Mutations in a minibinder against a thioredoxin-like fold protein

The target was a thioredoxin-like fold domain-containing protein from Chloroflexota.

Target sequence (possibly one domain of the protein): MIDLKILGYQSAQRYAVRQTVVAAERVFKNEHPDLKIVITELKDWVKIEQYTPVLSAPSLVVNEKLVCVGRFPSRDEVLGWLRSAVID

Starting minibinder: SRLAELKAIKQELEEDKANLKIEYKILMRIAKKAHSHKAIKIIKIIYKILMKQFKDALKKVDIEIKEAQ

All structures and outcomes described here were computed, and none was measured.

Trial 1. L50->F changed a leucine on the binder's second helix that rested against the target's Q10. With L50->F in place, predicted binding was stronger than for the starting design, and the variant became the working design. F50 itself only grazed the target's Q10 and Q13, but the binder's Q53 gained a hydrogen bond to Q10 and its F54 came into contact with the same residue. The benefit was probably indirect, with the ring helping its neighbours settle against the target.

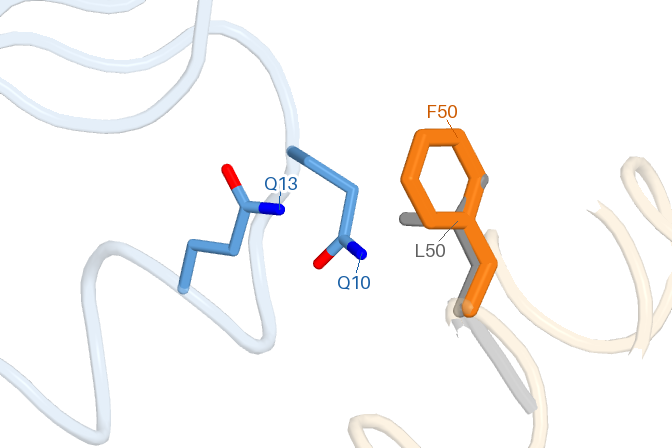
L50->F beside the target's Q10 and Q13, with the old side chain in gray, the new one in orange and target residues in blue. Dashes in these pictures mark polar contacts in a single prediction; the description keeps to bonds found in a majority of the models.

Trial 2. F54->P + E64->R altered both the middle and the far end of the second helix. F54 had lain against the target's Q10 and A12, and E64 had hydrogen-bonded to its Y15 and Q19. Should the binder carry this pair, its affinity was predicted to fall steeply. No reliable bound arrangement emerged, and the variant was dropped. Proline is the natural suspect, since it removes the aromatic surface and interrupts a helix's backbone hydrogen bonding, but neither mutation was tried alone.

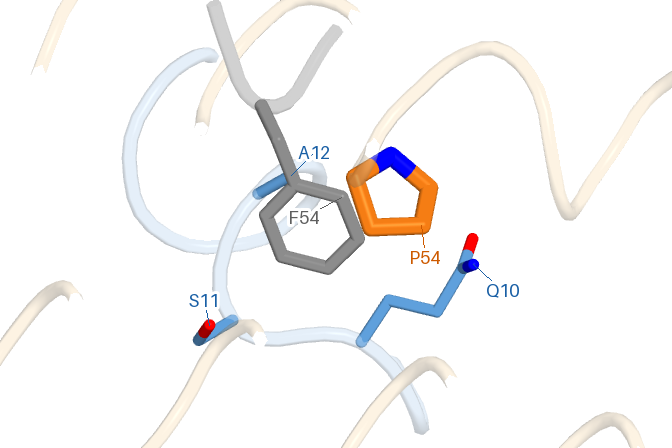
F54->P, with the target's Q10, S11 and A12.

Trial 3. L13->F enlarged a side chain on the binder's first helix that sat against the target's S11 and A12. The mutation left the modelled hold on the target far looser than that of the working design, and it was discarded. The complex could not be predicted with confidence, so there were no new contacts to read. A rigid ring may have been too bulky for a place so close to these small target residues.

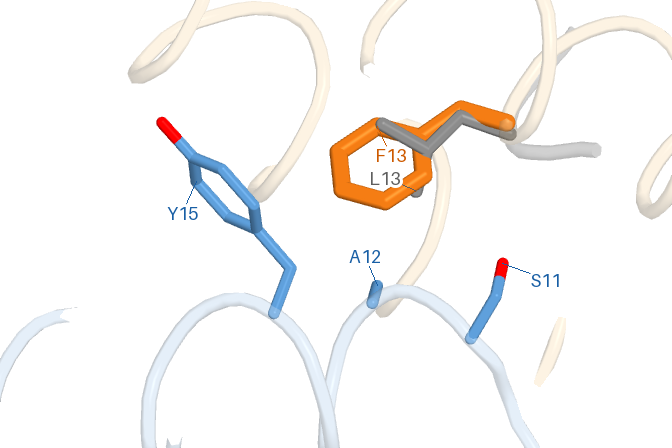
L13->F near the target's S11, A12 and Y15.

Trial 4. E12->D shortened a glutamate on the first helix that leaned on the target's S11 and formed salt bridges with its R14 and K43. Under E12->D, predicted affinity moved downward, so E12 stayed. D12 made only slight contact with S11, and the salt bridges were gone. Aspartate has the same charge but is one methylene shorter, which suggests that the carboxylate needed the full length of glutamate to reach the basic residues.

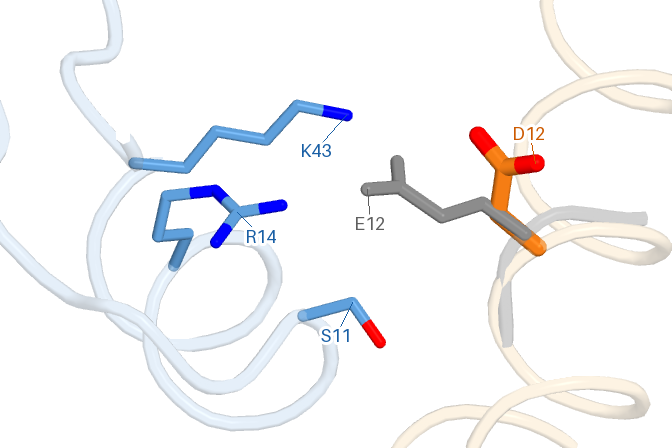
E12->D, shown with the target's S11, R14 and K43.

Trial 5. E12->D + F50->Y combined the shorter acid with a hydroxyl on the ring at position 50. E12 had engaged the target's S11, R14 and K43, while F50 had brushed Q10 and Q13. This variant gave a loss in predicted affinity and was set aside. D12 again lacked the salt bridges, and Y50 touched the target as lightly as F50 had. Because E12->D was harmful alone, it could account for the result, and the tyrosine showed no sign of making up for it.

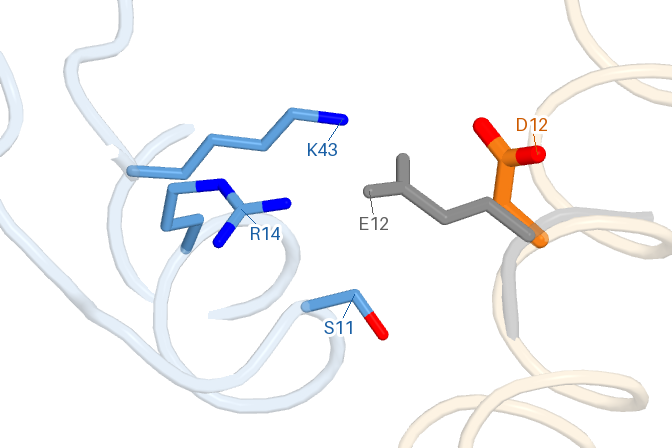
E12->D from the double mutant, with the target's S11, R14 and K43.

Trial 6. E12->H + A57->V replaced the glutamate that paired with the target's R14 and K43, along with a second-helix alanine that nestled against its A12 and Y15. With both in place, binding was predicted to be much weaker than for the working design. The binder had no dependable placement on the target, and neither mutation was kept. Histidine cannot supply the negative charge, and a branched valine may crowd a space suited to a methyl group, but their separate effects remained unknown.

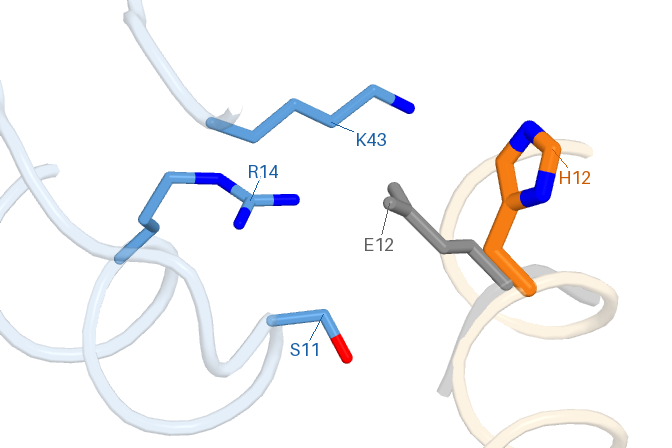
E12->H laid onto the working design's pose, with the target's S11, R14 and K43.

Trial 7. K60->E + E64->F changed neighbouring turns of the second helix. K60 had lain along the target's Y15, and E64 had hydrogen-bonded to Y15 and Q19. Should the binder carry both, its affinity was expected to hold roughly steady, so the working design stood. E60 kept the contact with Y15 and added a hydrogen bond to it, whereas F64 only skimmed that residue. A polar partner for the tyrosine had in effect moved from position 64 to 60, and the gain and loss may have cancelled.

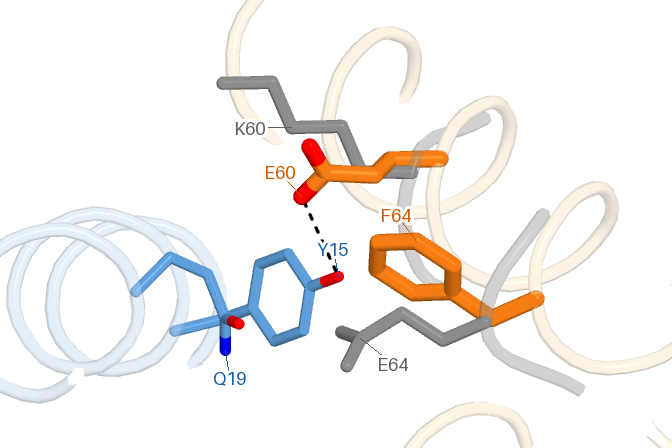
K60->E + E64->F around the target's Y15 and Q19.

Trial 8. F50->M + V61->A replaced the ring lying lightly against the target's Q10 and Q13, and trimmed a second-helix valine that met Y15 through both close packing and a backbone hydrogen bond. The pair left the predicted hold looser and was not adopted. M50 rested on Q10 and A61 retained both kinds of contact with Y15, but the binder's Q53 lost its hydrogen bond to Q10 and its K60 lost contact with Y15. Either mutation could have contributed by unsettling a neighbour.

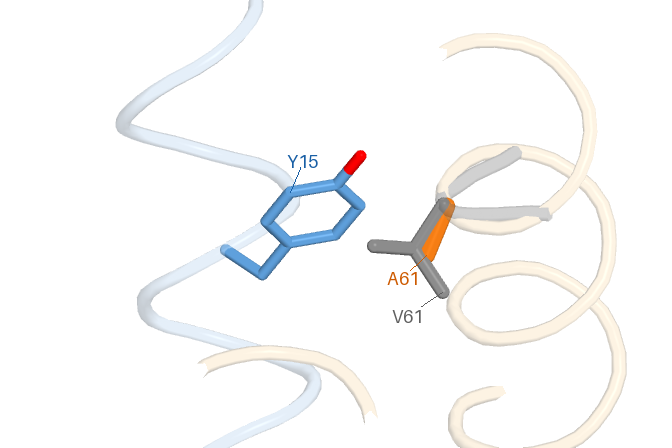
V61->A next to the target's Y15.

Trial 9. E64->N put a shorter, neutral amide in place of the glutamate that hydrogen-bonded to the target's Y15 and Q19. Under this mutation, computed affinity hardly moved, and it was not carried forward. N64 bonded to the same partners, although the binder's A57 slipped out of contact with Y15. Negative charge at position 64 appeared to be dispensable.

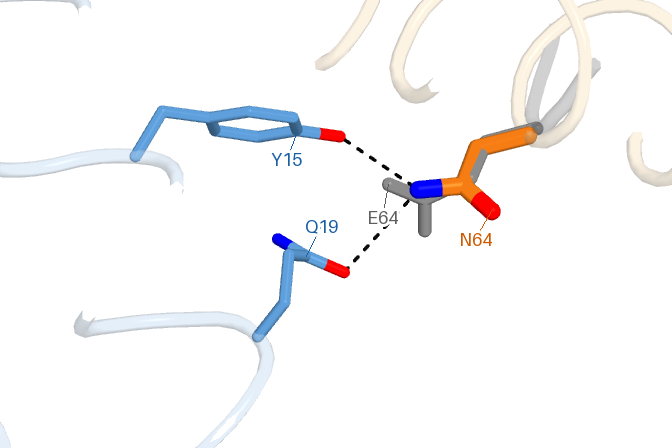
E64->N, with the target's Y15 and Q19.

Trial 10. E12->L exchanged the acid that contacted the target's S11, R14 and K43 for a hydrocarbon side chain of similar bulk. The result was a large loss in predicted affinity, and E12 was retained. No trustworthy model of the complex was obtained. Leucine could in principle lean on S11, but it offers nothing to arginine or lysine, so the charge pairing was probably the main contribution of this position.

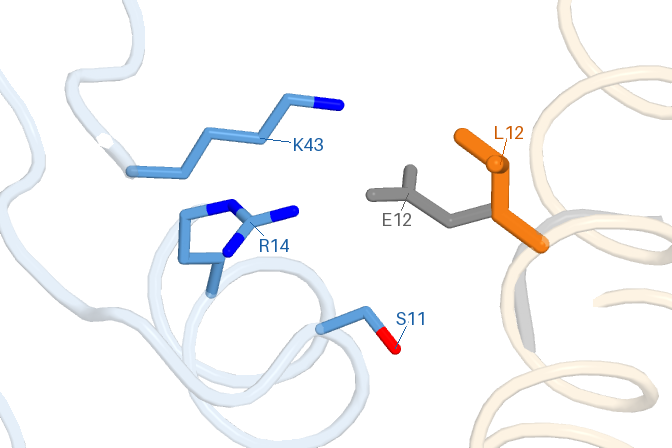
E12->L superimposed on the working design's pose, near the target's S11, R14 and K43.

Trial 11. L13->I + K60->D made a change on each helix. L13 had sat against the target's S11 and A12, and K60 against its Y15. With the pair in place, modelled binding was stronger, and this variant became the working design. I13 kept the leucine's contacts and also reached Y15, while the binder's D16 gained a hydrogen bond to the backbone of S11. D60 made only glancing contact with Y15, and the binder's A57 lost touch with it. Better seating of the first helix is a plausible explanation, but neither mutation was tested alone, so the credit belongs to the pair.

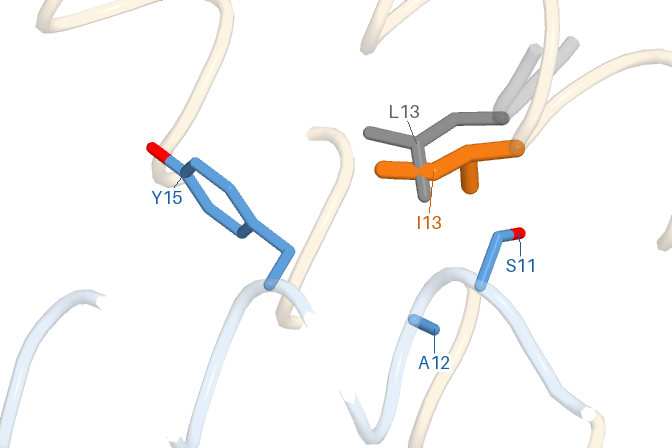
L13->I among the target's S11, A12 and Y15.

Trial 12. I13->F introduced a ring where isoleucine had contacted the target's S11, A12 and Y15. Should the binder carry it, affinity was predicted to fall, and I13 stayed. F13 touched the same residues, and the binder's D60 came to rest against Y15, so the contacts did not explain the decline. Phenylalanine had now fared worse than both leucine and isoleucine, though less severely in this background, which suggests that a compact aliphatic shape fitted better.

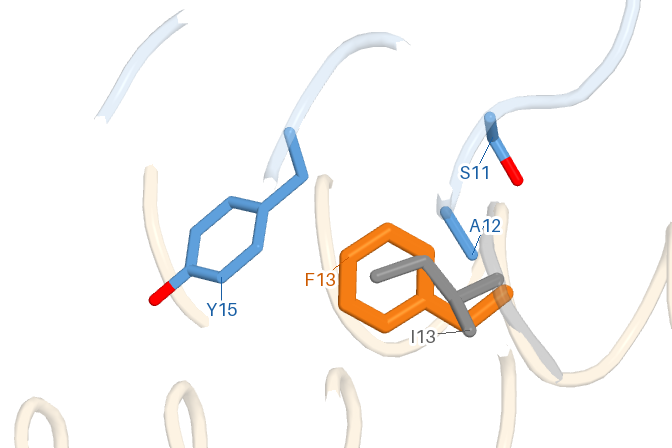
I13->F, with the target's S11, A12 and Y15.

Trial 13. E12->R reversed the charge of the residue that lay on the target's S11 and bridged to R14 and K43. It left the computed hold on the target far looser and was rejected. The prediction did not settle on a credible complex. An arginine here would face positively charged side chains, probably turning attraction into repulsion.

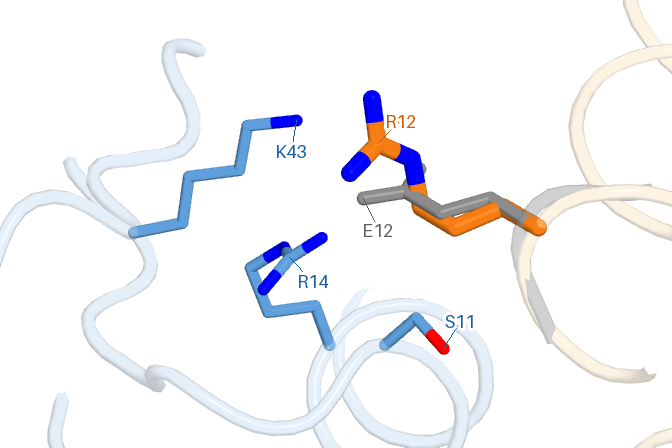
E12->R placed on the working design's pose, with the target's S11, R14 and K43.

Trial 14. E64->K reversed a charge near the end of the second helix, where the glutamate in the working design hydrogen-bonded to the target's Y15. Under E64->K, predicted affinity moved upward, and the variant became the working design. K64 only brushed Y15 and Q19, but the binder's D60 now lay against Y15 and hydrogen-bonded to it, while its I13 lost contact with A12. As in trial 7, the tyrosine's polar partner shifted to position 60. Lysine may have helped by removing a competing acid and steadying D60, one helical turn away.

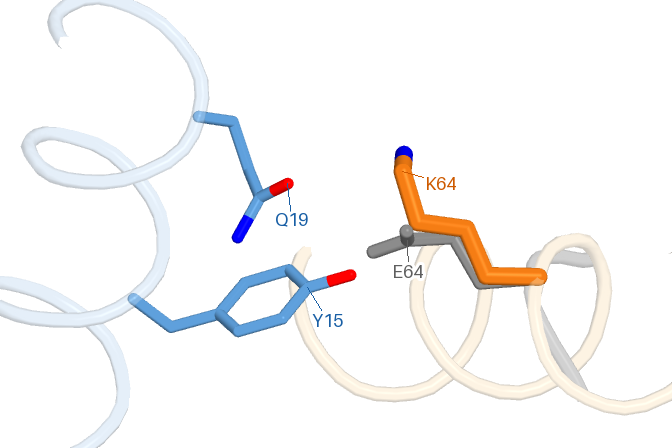
E64->K beside the target's Y15 and Q19.

Trial 15. V61->I added a methylene to the valine that pressed against the target's Y15 and made a backbone hydrogen bond to it. The variant came out at about parity in predicted affinity, and V61 was kept. I61 preserved both interactions. The site apparently had room for a slightly larger branched side chain but offered it nothing more to grip.

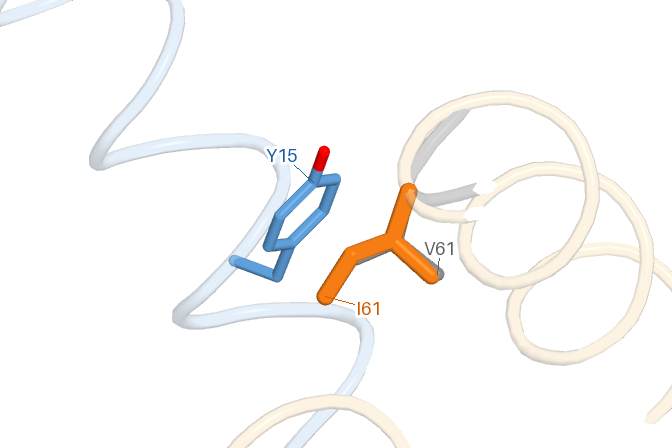
V61->I against the target's Y15.

Trial 16. Q53->Y replaced a second-helix glutamine that hydrogen-bonded to the target's Q10 and Q13 and also lay along Q13. With the tyrosine in place, predicted binding was weaker than for the working design, which was left unchanged. Y53 rested against Q13 and F72 but made none of the hydrogen bonds. Contact with the target's aromatic ring seemingly could not repay the loss of a flexible polar group suited to the glutamines.

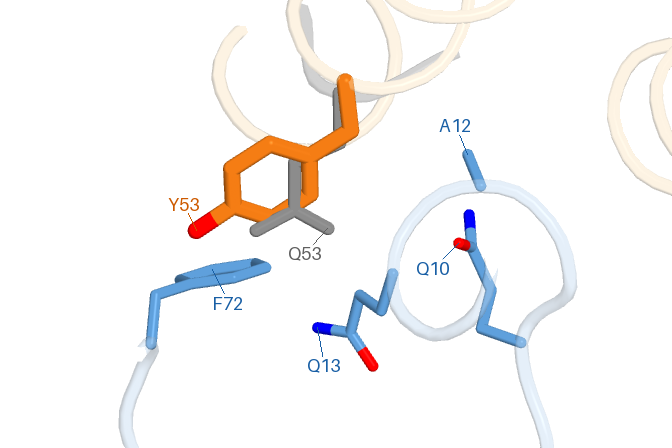
Q53->Y, with the target's Q10, A12, Q13 and F72.

Trial 17. D60->G removed the side chain that lay against the target's Y15 and hydrogen-bonded to it. Should the binder carry glycine there, its affinity was expected to fall, so D60 remained. G60 scarcely met Y15, and the hydrogen bond was lost. This supported a direct role for the aspartate, although glycine also tends to destabilize helices and may have done harm that way too.

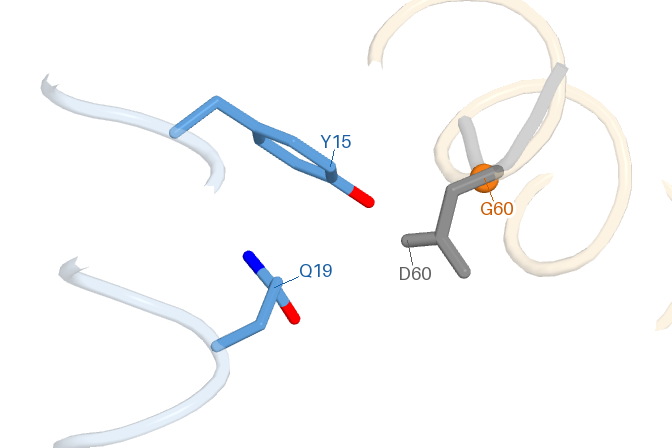
D60->G near the target's Y15 and Q19.

Trial 18. Q53->E swapped the amide that bonded to the target's Q10 and Q13 for an acid of nearly the same shape. This left the predicted hold about as it was, and the mutation was not taken up. E53 maintained the hydrogen bonds and the contact along Q13, and also touched F72. Glutamine side chains can donate hydrogen bonds to either an amide or a carboxylate, so length and bonding ability probably mattered more here than charge.

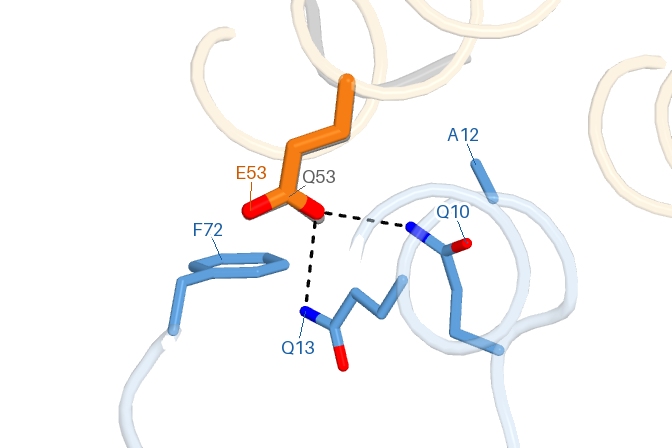
Q53->E among the target's Q10, A12, Q13 and F72.

Trial 19. V61->W put the largest side chain at the position where valine met the target's Y15 through packing and a backbone hydrogen bond. Under V61->W, modelled affinity moved sharply downward, and the variant was discarded. No binding mode could be assigned with confidence. Since isoleucine had been tolerated, the indole probably exceeded the available space and kept the helix from approaching Y15.

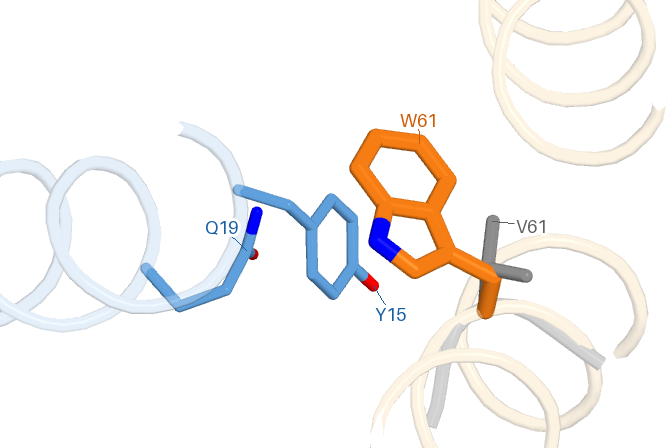
V61->W overlaid on the working design's pose, with the target's Y15 and Q19.

The best design overall was the one from trial 14, which carried L13->I + L50->F + K60->D + E64->K. It was predicted to bind far better than the starting design, and its interface was modelled with confidence.

Final sequence: SRLAELKAIKQEIEEDKANLKIEYKILMRIAKKAHSHKAIKIIKIIYKIFMKQFKDALKDVDIKIKEAQ

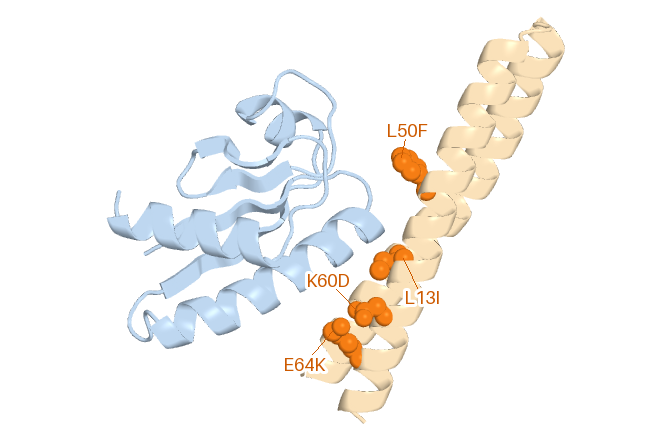
The whole final complex, with the target in pale blue, the binder in pale orange and the side chains that differ from the start as orange spheres.

Against this target, the predictions favored above all a glutamate at binder position 12, with the charge and reach to pair with the target's R14 and K43. Aspartate was worse, and leucine and arginine were far worse, as was histidine in combination with A57->V. Nearby, the binder's D16 hydrogen-bonded to the target's S11, including its backbone, though D16 itself was never varied.

Around the target's Y15, the predictions favored compact nonpolar side chains and a well-placed hydrogen-bond partner. The binder's I9, I13, A57 and V61 supplied the nonpolar surface. Position 13 did better with leucine or isoleucine than with phenylalanine, and position 61 accepted valine or isoleucine but not tryptophan. Aspartate at 60 supplied the hydrogen bond and did better than glycine, while lysine at 64 seemed to help by supporting that arrangement.

At the target's Q10 and Q13, the predictions favored glutamine or glutamate at binder position 53, backed by phenylalanine at 50, with F54 covering the target's Q10 and A12. The changes to avoid were removing or shortening the acid at 12, placing aromatic rings at 13, 53 or 61, stripping the side chain from 60 and, probably, putting proline into the second helix.